Mutating a nanobody against a bacterial M67 family metallopeptidase

The target is a bacterial M67 family metallopeptidase, with this sequence: MIKLTKEIEQEIRREGEKSYPNECCGVLLGASDAQRVTTVARILPIDNAREQDEQYHRFVISADDFLAAERIARRQELEVVGFYHSHPDHPARPSEYDRAHALPFYSYIIVAVAARVAGAFTSWRLSPASKQFEQEDVDAS

The starting nanobody, numbered sequentially along its chain, is: QVQLVESGGALVQPGGSLRLSCAASGFISGIKSARWYRQAPGKEREWVAGMYFSYGLISYEDSVKGRFTISRDDARNTVYLQMNSLKPEDTAVYYCNVRDFDNYWGQGTQVTVSS

Predicted complex (target, then binder):
């Protein structure tokens, strides 16, 4: 399960809409508990002016961007708990490419953006055992 | 319950070396990251080094870069901090932090660098 506020959910949706027809992406900062419930406290958008045009950009945040996010998280007593990105004109489901490049122990939020309007909003975790994405419940309050 | 146990802290002279170890007292099935922190008396805890397994990254605080090396022994599920060219300002309690879905801290090991 992943928990976030309505404000954070809307912030992700707005980024997806603003970036359309391009993908947006960013980092989720928060904490997880022993029951594997992840709470998102903050997001860190990845600046499009600094985004690399790489084969991995949907789920793969650059090493430099990850380390910068990790530094911010440490200063706020948070951790990197996952990532988000948008799917312009595609379903909010991970592709085989997304699965092959995903990392375990992180949540992956996907927001579908159809014709500049944000729609389906899902979250996924890579199972270490099966190497398949498993959908997790999203609790936006 | 998983607990982390740091060891290897000692009194050493400036310019000396120490290797700190961080071992789990229980089973940890895969880990996301391992980090070393330190806290000098009257100061806030500061990050020293991190190993981020999923990314294959290692990073260091600027003041220790080139002197300290974080590593792990996969067979022993143990993380190390090799500290070379030690200085008086490295005096602190050193803490290991390991993460999977949960957050584990050790009790700390004292490093004292003094003449």
């Amino acid at each position: 399960m992943i928990k976030l506020t309505k404000e954070i959910e809307q912030e992700i949706r707005r980024e997806g809409e603003k970036s359309y027809p391009n993908e947006c992406c960013g980092v989720l900062l928060g904490a997880s508990d022993a029951q594997r419930v992840t709470t998102v406290a903050r997001i860190l958008p990845i600046d499009n002016a600094r985004e690399q045009d790489e084969q991995y950009h949907r789920f793969v945040i650059s090493a430099d961007d990850f380390l910068a996010a990790e530094r911010i998280a440490r200063r706020q007593e948070l951790e990197v708990v996952g990532f988000y990105h948008s799917h312009p004109d595609h379903p909010a489901r991970p592709s085989e490419y997304d699965r092959a490049h995903a990392l375990p122990f992180y949540s992956y939020i996907i927001v579908a953006v159809a014709a500049r309007v944000a729609g389906a909003f899902t979250s996924w975790r890579l199972s270490p055992a099966s190497k398949q994405f498993e959908q997790e419940d999203v609790d936006a309050s | 319950q998983v607990q982390l146990v740091e060891s290897g802290g000692a009194l050493v002279q400036p310019g000396g070396s120490l290797r700190l170890s961080c071992a789990a007292s229980g089973f940890i099935s895969g880990i996301k990251s391992a980090r070393w922190y330190r806290q000098a008396p009257g100061k806030e805890r500061e990050w020293v080094a991190g190993m981020y397994f999923s990314y294959g990254l290692i990073s260091y605080e600027d003041s220790v870069k080139g002197r300290f090396t974080i590593s792990r022994d996969d067979a022993r599920n143990t993380v190390y901090l090799q500290m070379n060219s030690l200085k008086p300002e490295d005096t602190a309690v050193y803490y290991c932090n390991v993460r999977d879905f949960d957050n584990y801290w050790g009790q700390g090991t004292q490093v004292t660098v003094s003449s």

All structures and statements about binding here come from computation, not from experiment.

The first variant, R99F/F101D, is predicted to be strongly deleterious. In the parent, the best design so far, CDR3 residue R99 forms a salt bridge with target E79, and F101 lies against target R36, F105 and R125. The mutations remove a positive charge at one site and replace a ring with a short acid at the other. No reliable binding mode emerges, and the pair does not reveal which change is responsible.

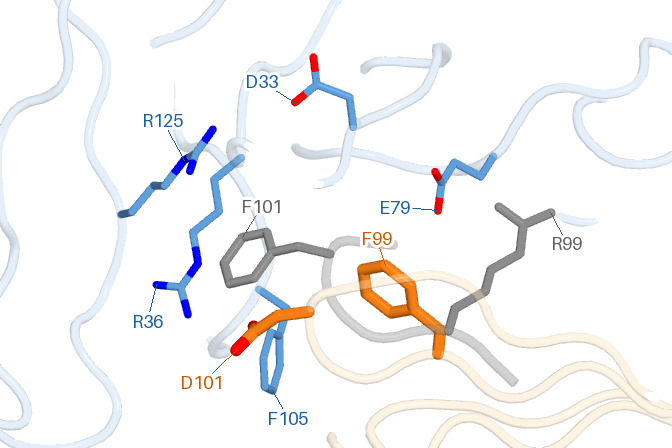
R99F/F101D overlaid on the parent's pose near target R36, E79 and F105, with old side chains gray, new ones orange and target residues blue. Dashes in these pictures mark polar contacts in a single prediction; a bond that most other predictions lack is treated as absent in the text.

With K32R, predicted affinity falls. The parent's CDR1 lysine pairs with target E79, donates a hydrogen bond to the backbone of target V80 and rests on target F105 and Y106. Arginine keeps the salt bridge and the aromatic contacts, but bonds to the F105 backbone instead. Its broader tip may fit this site less well.

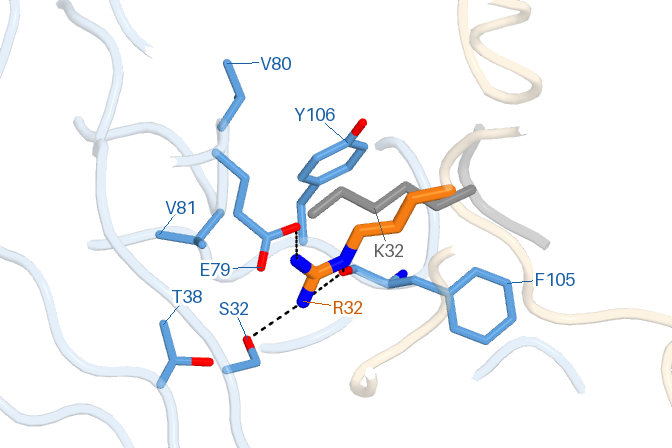
K32R with target E79, V80, F105 and Y106.

Y52A has a large negative predicted effect. In CDR2, Y52 covers target F66, L67 and E70 on a helix and hydrogen-bonds to E70. Alanine can neither span that surface nor make the bond, which probably explains why the variant has no dependable docking position.

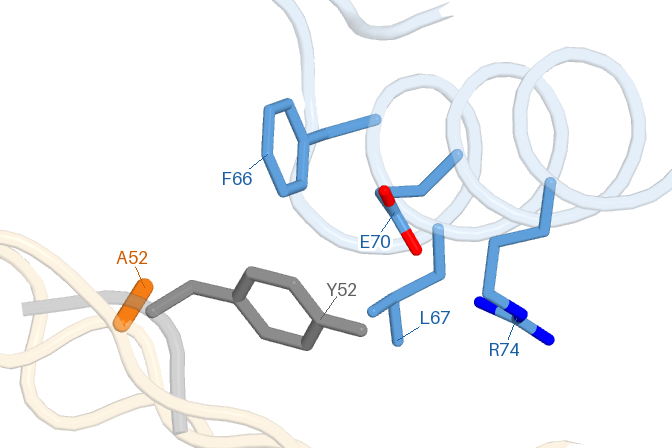
Y52A overlaid on the parent's pose beside target F66, L67 and E70.

K32R/S33T is computed to be highly unfavorable, and it cannot be placed with confidence. CDR1 residue S33 has no consistent target contact in the parent, so contacts do not explain why this pair fares worse than K32R alone.

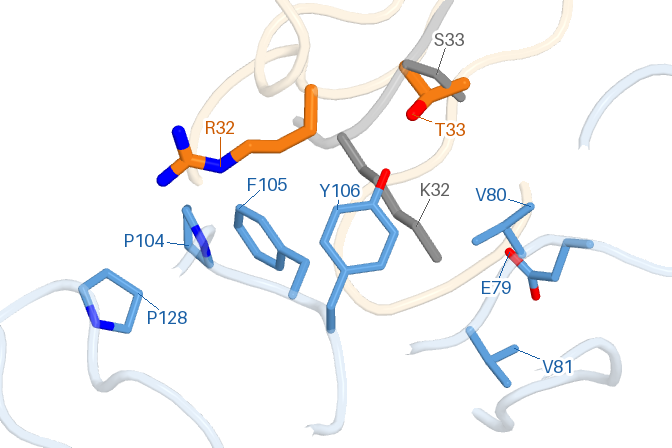
K32R/S33T overlaid on the parent's pose near target E79, F105 and Y106.

I31V/L57G underperforms badly in silico, leaving the binding mode uncertain. I31 in CDR1 only grazes target F105, whereas L57 in CDR2 sits against target A63 and L67. Glycine strips away that hydrophobic cover and may loosen the backbone, though neither mutation is tested alone.

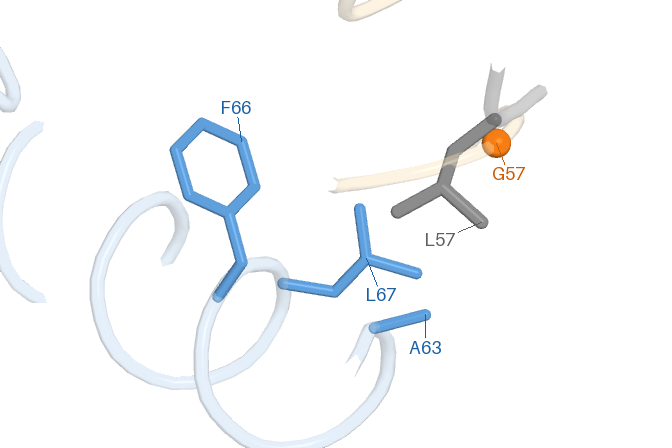
L57G with target A63, F66 and L67.

Predicted affinity falls steeply with K32Y, for which no trustworthy complex is found. Tyrosine cannot reproduce the lysine's salt bridge to target E79, and its rigid ring may crowd target F105 and Y106. Since arginine also underperforms, the site seems to suit a slender, flexible side chain.

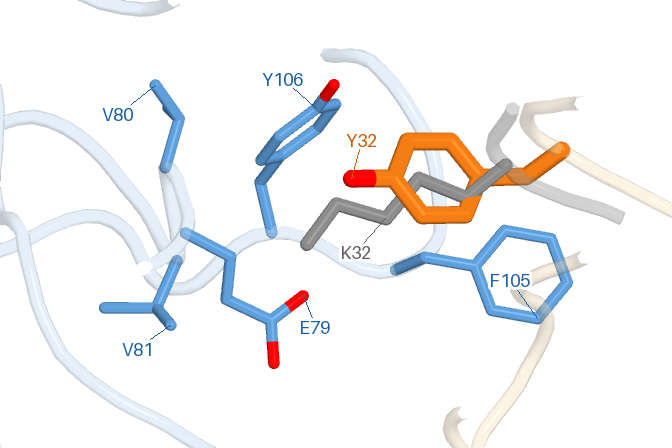
K32Y overlaid on the parent's pose near target E79, F105 and Y106.

For L57M/S59G, the predicted effect is strongly negative. Methionine replaces the branched leucine on target A63 and L67, while glycine replaces a CDR2 serine that just brushes L67. Both could add flexibility, but without a credible modelled complex the cause stays open.

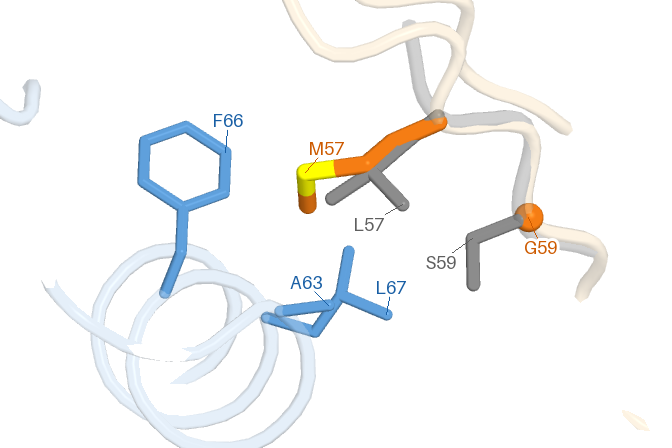
L57M/S59G overlaid on the parent's pose beside target A63, F66 and L67.

Y55I/D100W is predicted to be neutral. In CDR2, isoleucine keeps the tyrosine's contacts with target F66 and L103 but loses F83, and binder L57 now reaches F66. In CDR3, the aspartate's contact with target F105 gives way to a tryptophan contact with target R36. Binder K32 loses its bond to target V80, and binder D102 leaves target A34. Gains and losses may cancel, and the starting design remains the parent.

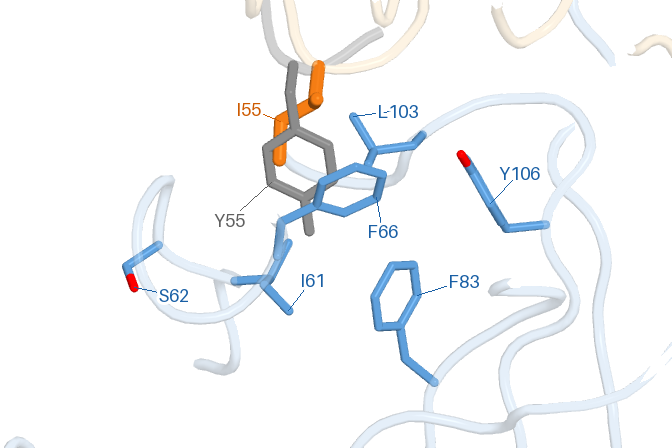
Y55I with target F66, F83 and L103.

I31V/R99F is predicted to be beneficial and becomes the new parent. Valine gives up the marginal contact with target F105, and F99 lies against target E79 without a salt bridge. E79 also loses binder K32, which releases target V80, and pairs with binder R35 instead. Binder F101 gains a backbone-to-backbone hydrogen bond with target D33, and binder D102 shifts from target A34 to D33. This rearrangement may underlie the gain, although neither mutation can be credited alone. The original salt bridges to E79 are evidently replaceable.

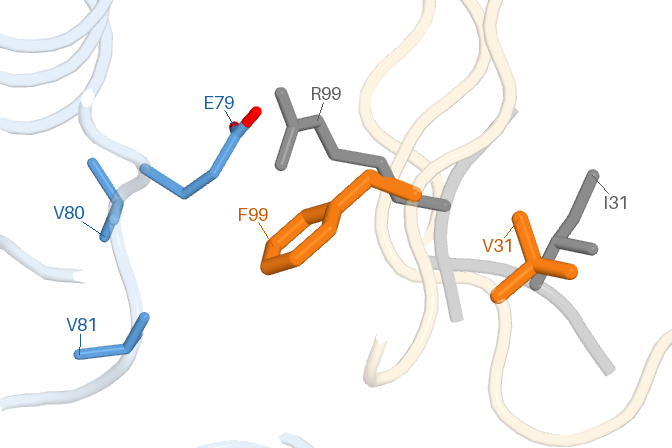
I31V/R99F with target E79, V80 and V81.

Y52W/D102V is computed to be very unfavorable and yields no convincing complex. Tryptophan is bulkier than the tyrosine on target F66 and L67 and lacks a hydroxyl for target E70. Valine replaces an aspartate that touches target D33. Together with Y52A, the result suggests a specific fit for tyrosine, though D102V may contribute.

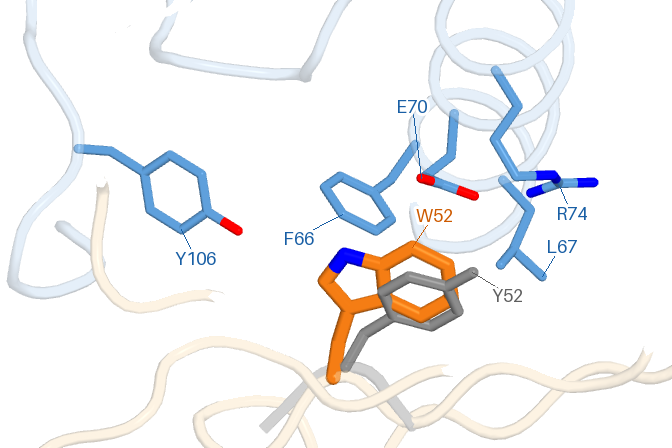
Y52W overlaid on the parent's pose beside target F66, L67 and E70.

G30P/R35Y makes predicted affinity fall sharply, and its placement is unreliable. Proline constrains CDR1 where glycine skims target F105, while tyrosine removes the charge with which R35 bridges target E70 and E79. Either change could be costly.

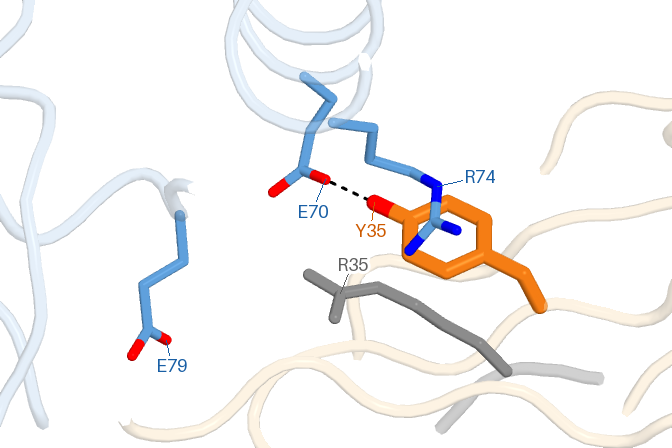
R35Y with target E70, R74 and E79.

F101D alone is predicted to be severely deleterious. The parent's F101 contacts target S32, R36, F105 and R125 and bonds to the D33 backbone. Aspartate trades all of this for a salt bridge with R36, apparently a poor substitute for a broad aromatic surface. This mutation could account for the first variant's outcome.

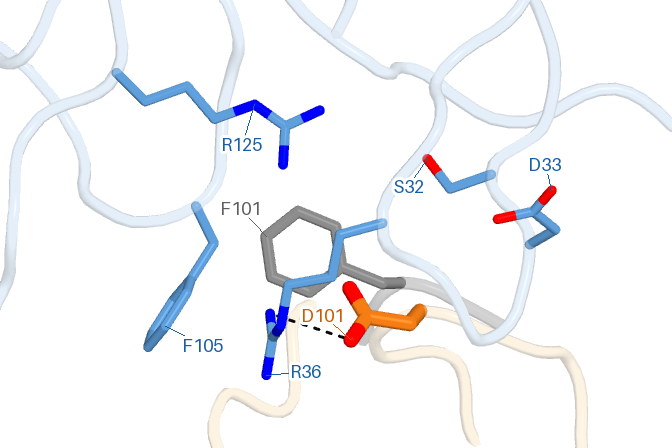
F101D with target S32, D33, R36, F105 and R125.

R35Y by itself also underperforms by a wide margin in silico. A hydrogen bond to target E70 replaces the salt bridges to E70 and E79. Binder K32 regains its links to target E79 and V80, but binder F101 loses target S32 and R125, and binder N103 loses a hydrogen bond to E79. The two glutamates seem to need a positive charge between them.

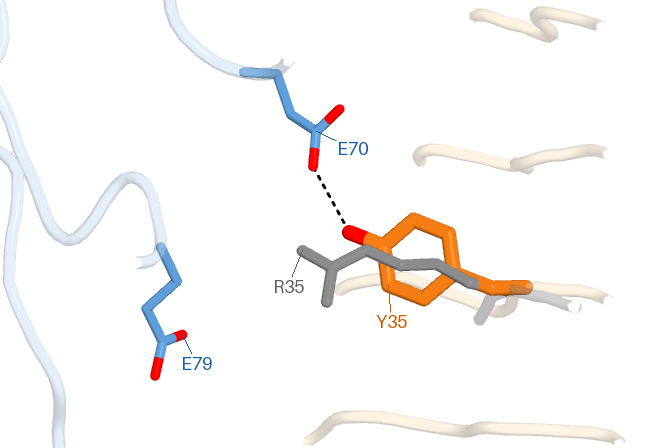
R35Y with target E70 and E79.

The predicted effect of Y55F/L57M is strongly negative. Phenylalanine retains target F66 and L103 but loses F83, while methionine keeps target A63 and L67 and adds F66. Farther away, binder F101 loses target R125 and its bond to target D33, and binder D102 loses D33 too. The neutral Y55I/D100W also lacked the hydroxyl and the F83 contact, so those losses are an incomplete explanation. Both variants containing L57M fare poorly, but neither isolates it.

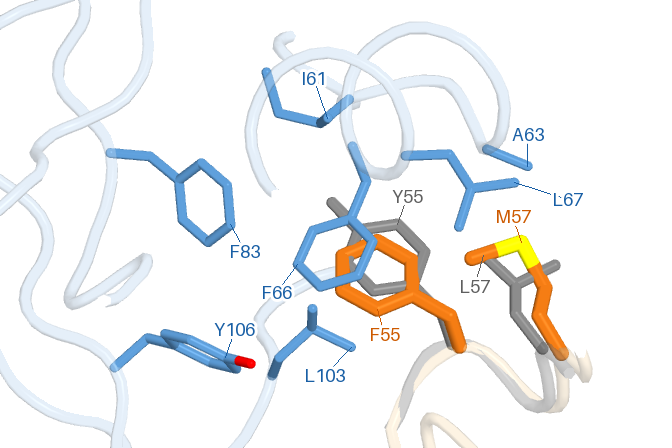
Y55F/L57M with target A63, F66, L67, F83 and L103.

With D100S, predicted affinity rises, and the mutation joins I31V/R99F in the parent. Neither the aspartate in this background nor the serine touches the target consistently, and binder D102 loses its contact with target D33. The contacts do not explain the gain, though removing a negative charge might favor the loop's bound shape.

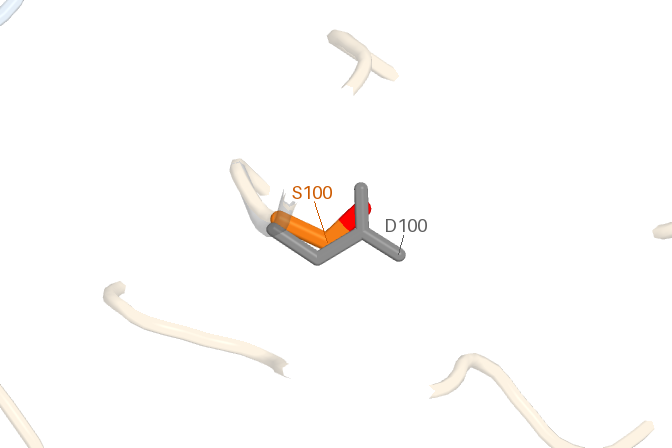
D100S, with no target residue near enough to be drawn.

G30N/F101D is computed to be highly unfavorable. N30 rests against target F105, and D101 contacts and pairs with target R36, but the phenylalanine's other interactions disappear. Binder R35 gains target R74 and binder D102 gains target D33 and A34, while binder S29 loses a hydrogen bond to R36 and binder Y55 loses target F83. The new contacts apparently cannot make up for the missing ring.

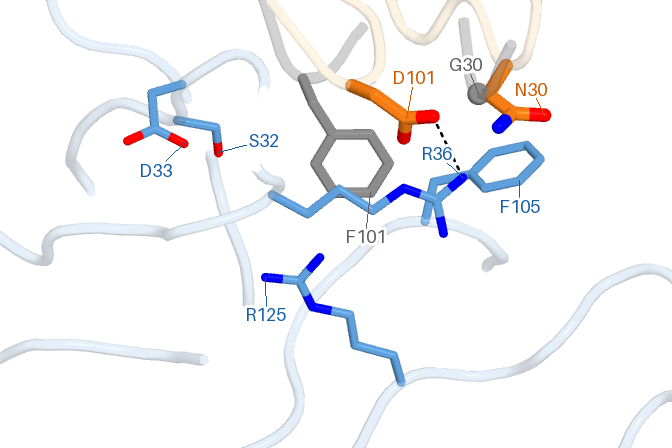
G30N/F101D near target D33, R36, F105 and R125.

S54G/D102G outperforms the parent in silico and is carried forward. In CDR2, glycine reduces the serine's contact with target L103 to a light touch. In CDR3, G102 skims target S32 and D33, whereas the aspartate grazed A34. Binder F101 gains a second backbone hydrogen bond, to target A34. Glycine may let the loop settle closer, but the two mutations are not separated.

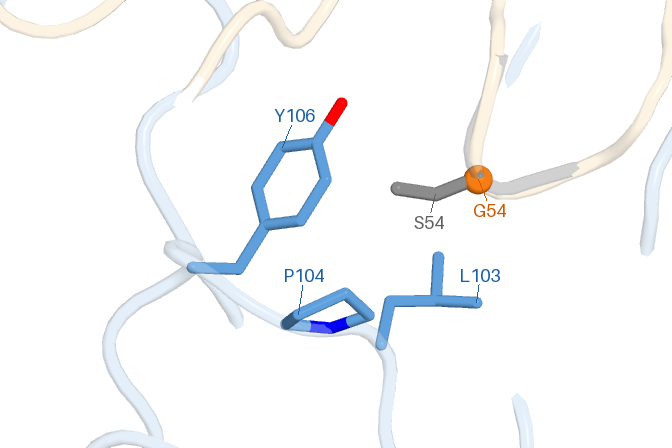
S54G with target L103, P104 and Y106.

S29G is predicted to be strongly deleterious, with no well-defined complex. The CDR1 serine hydrogen-bonds to target R36. Glycine has no hydroxyl and frees the backbone, so it may remove both an anchor and some of the loop's order.

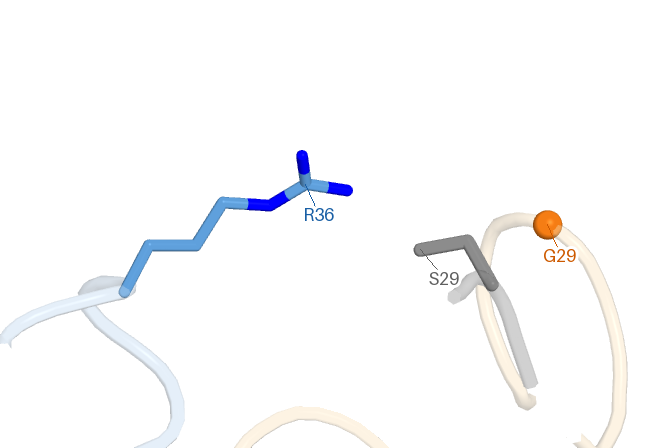
S29G overlaid on the parent's pose beside target R36.

The best design carries I31V/S54G/R99F/D100S/D102G. Its interface is modelled with confidence, and its predicted affinity is far above that of the start. Its sequence is: QVQLVESGGALVQPGGSLRLSCAASGFISGVKSARWYRQAPGKEREWVAGMYFGYGLISYEDSVKGRFTISRDDARNTVYLQMNSLKPEDTAVYYCNVFSFGNYWGQGTQVTVSS

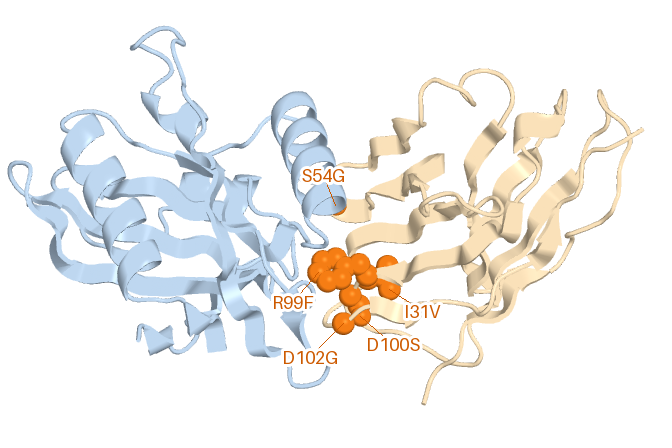
The final complex, with the target pale blue, the binder pale orange and side chains that differ from the start as orange spheres.

Against the target's helix, the predictions favor tyrosine at binder position 52, covering F66 and L67 and hydrogen-bonding to E70 and R74. Binder L57 extends the hydrophobic cover to A63, and framework W47 rests on target R74. Binder Y55 contacts target A63, F66 and L103 and bonds to the I61 backbone, although isoleucine is tolerated there in one pairing. Target E70 and E79 call for a positive charge at binder position 35, with binder F99 and N103 also meeting E79.

Around target F105, the predictions favor a slender lysine at binder position 32, a serine at 29 to bond with target R36, and an aromatic ring at 101, whose backbone pairs with target D33 and A34. Small, uncharged residues at 54, 100 and 102 accompany the computed gains. The changes to avoid are an acid at 101, tyrosine at 35, bulkier side chains at 32, alanine at 52 and glycine at 29. Replacing L57 also looks risky, though it is only tested in pairs.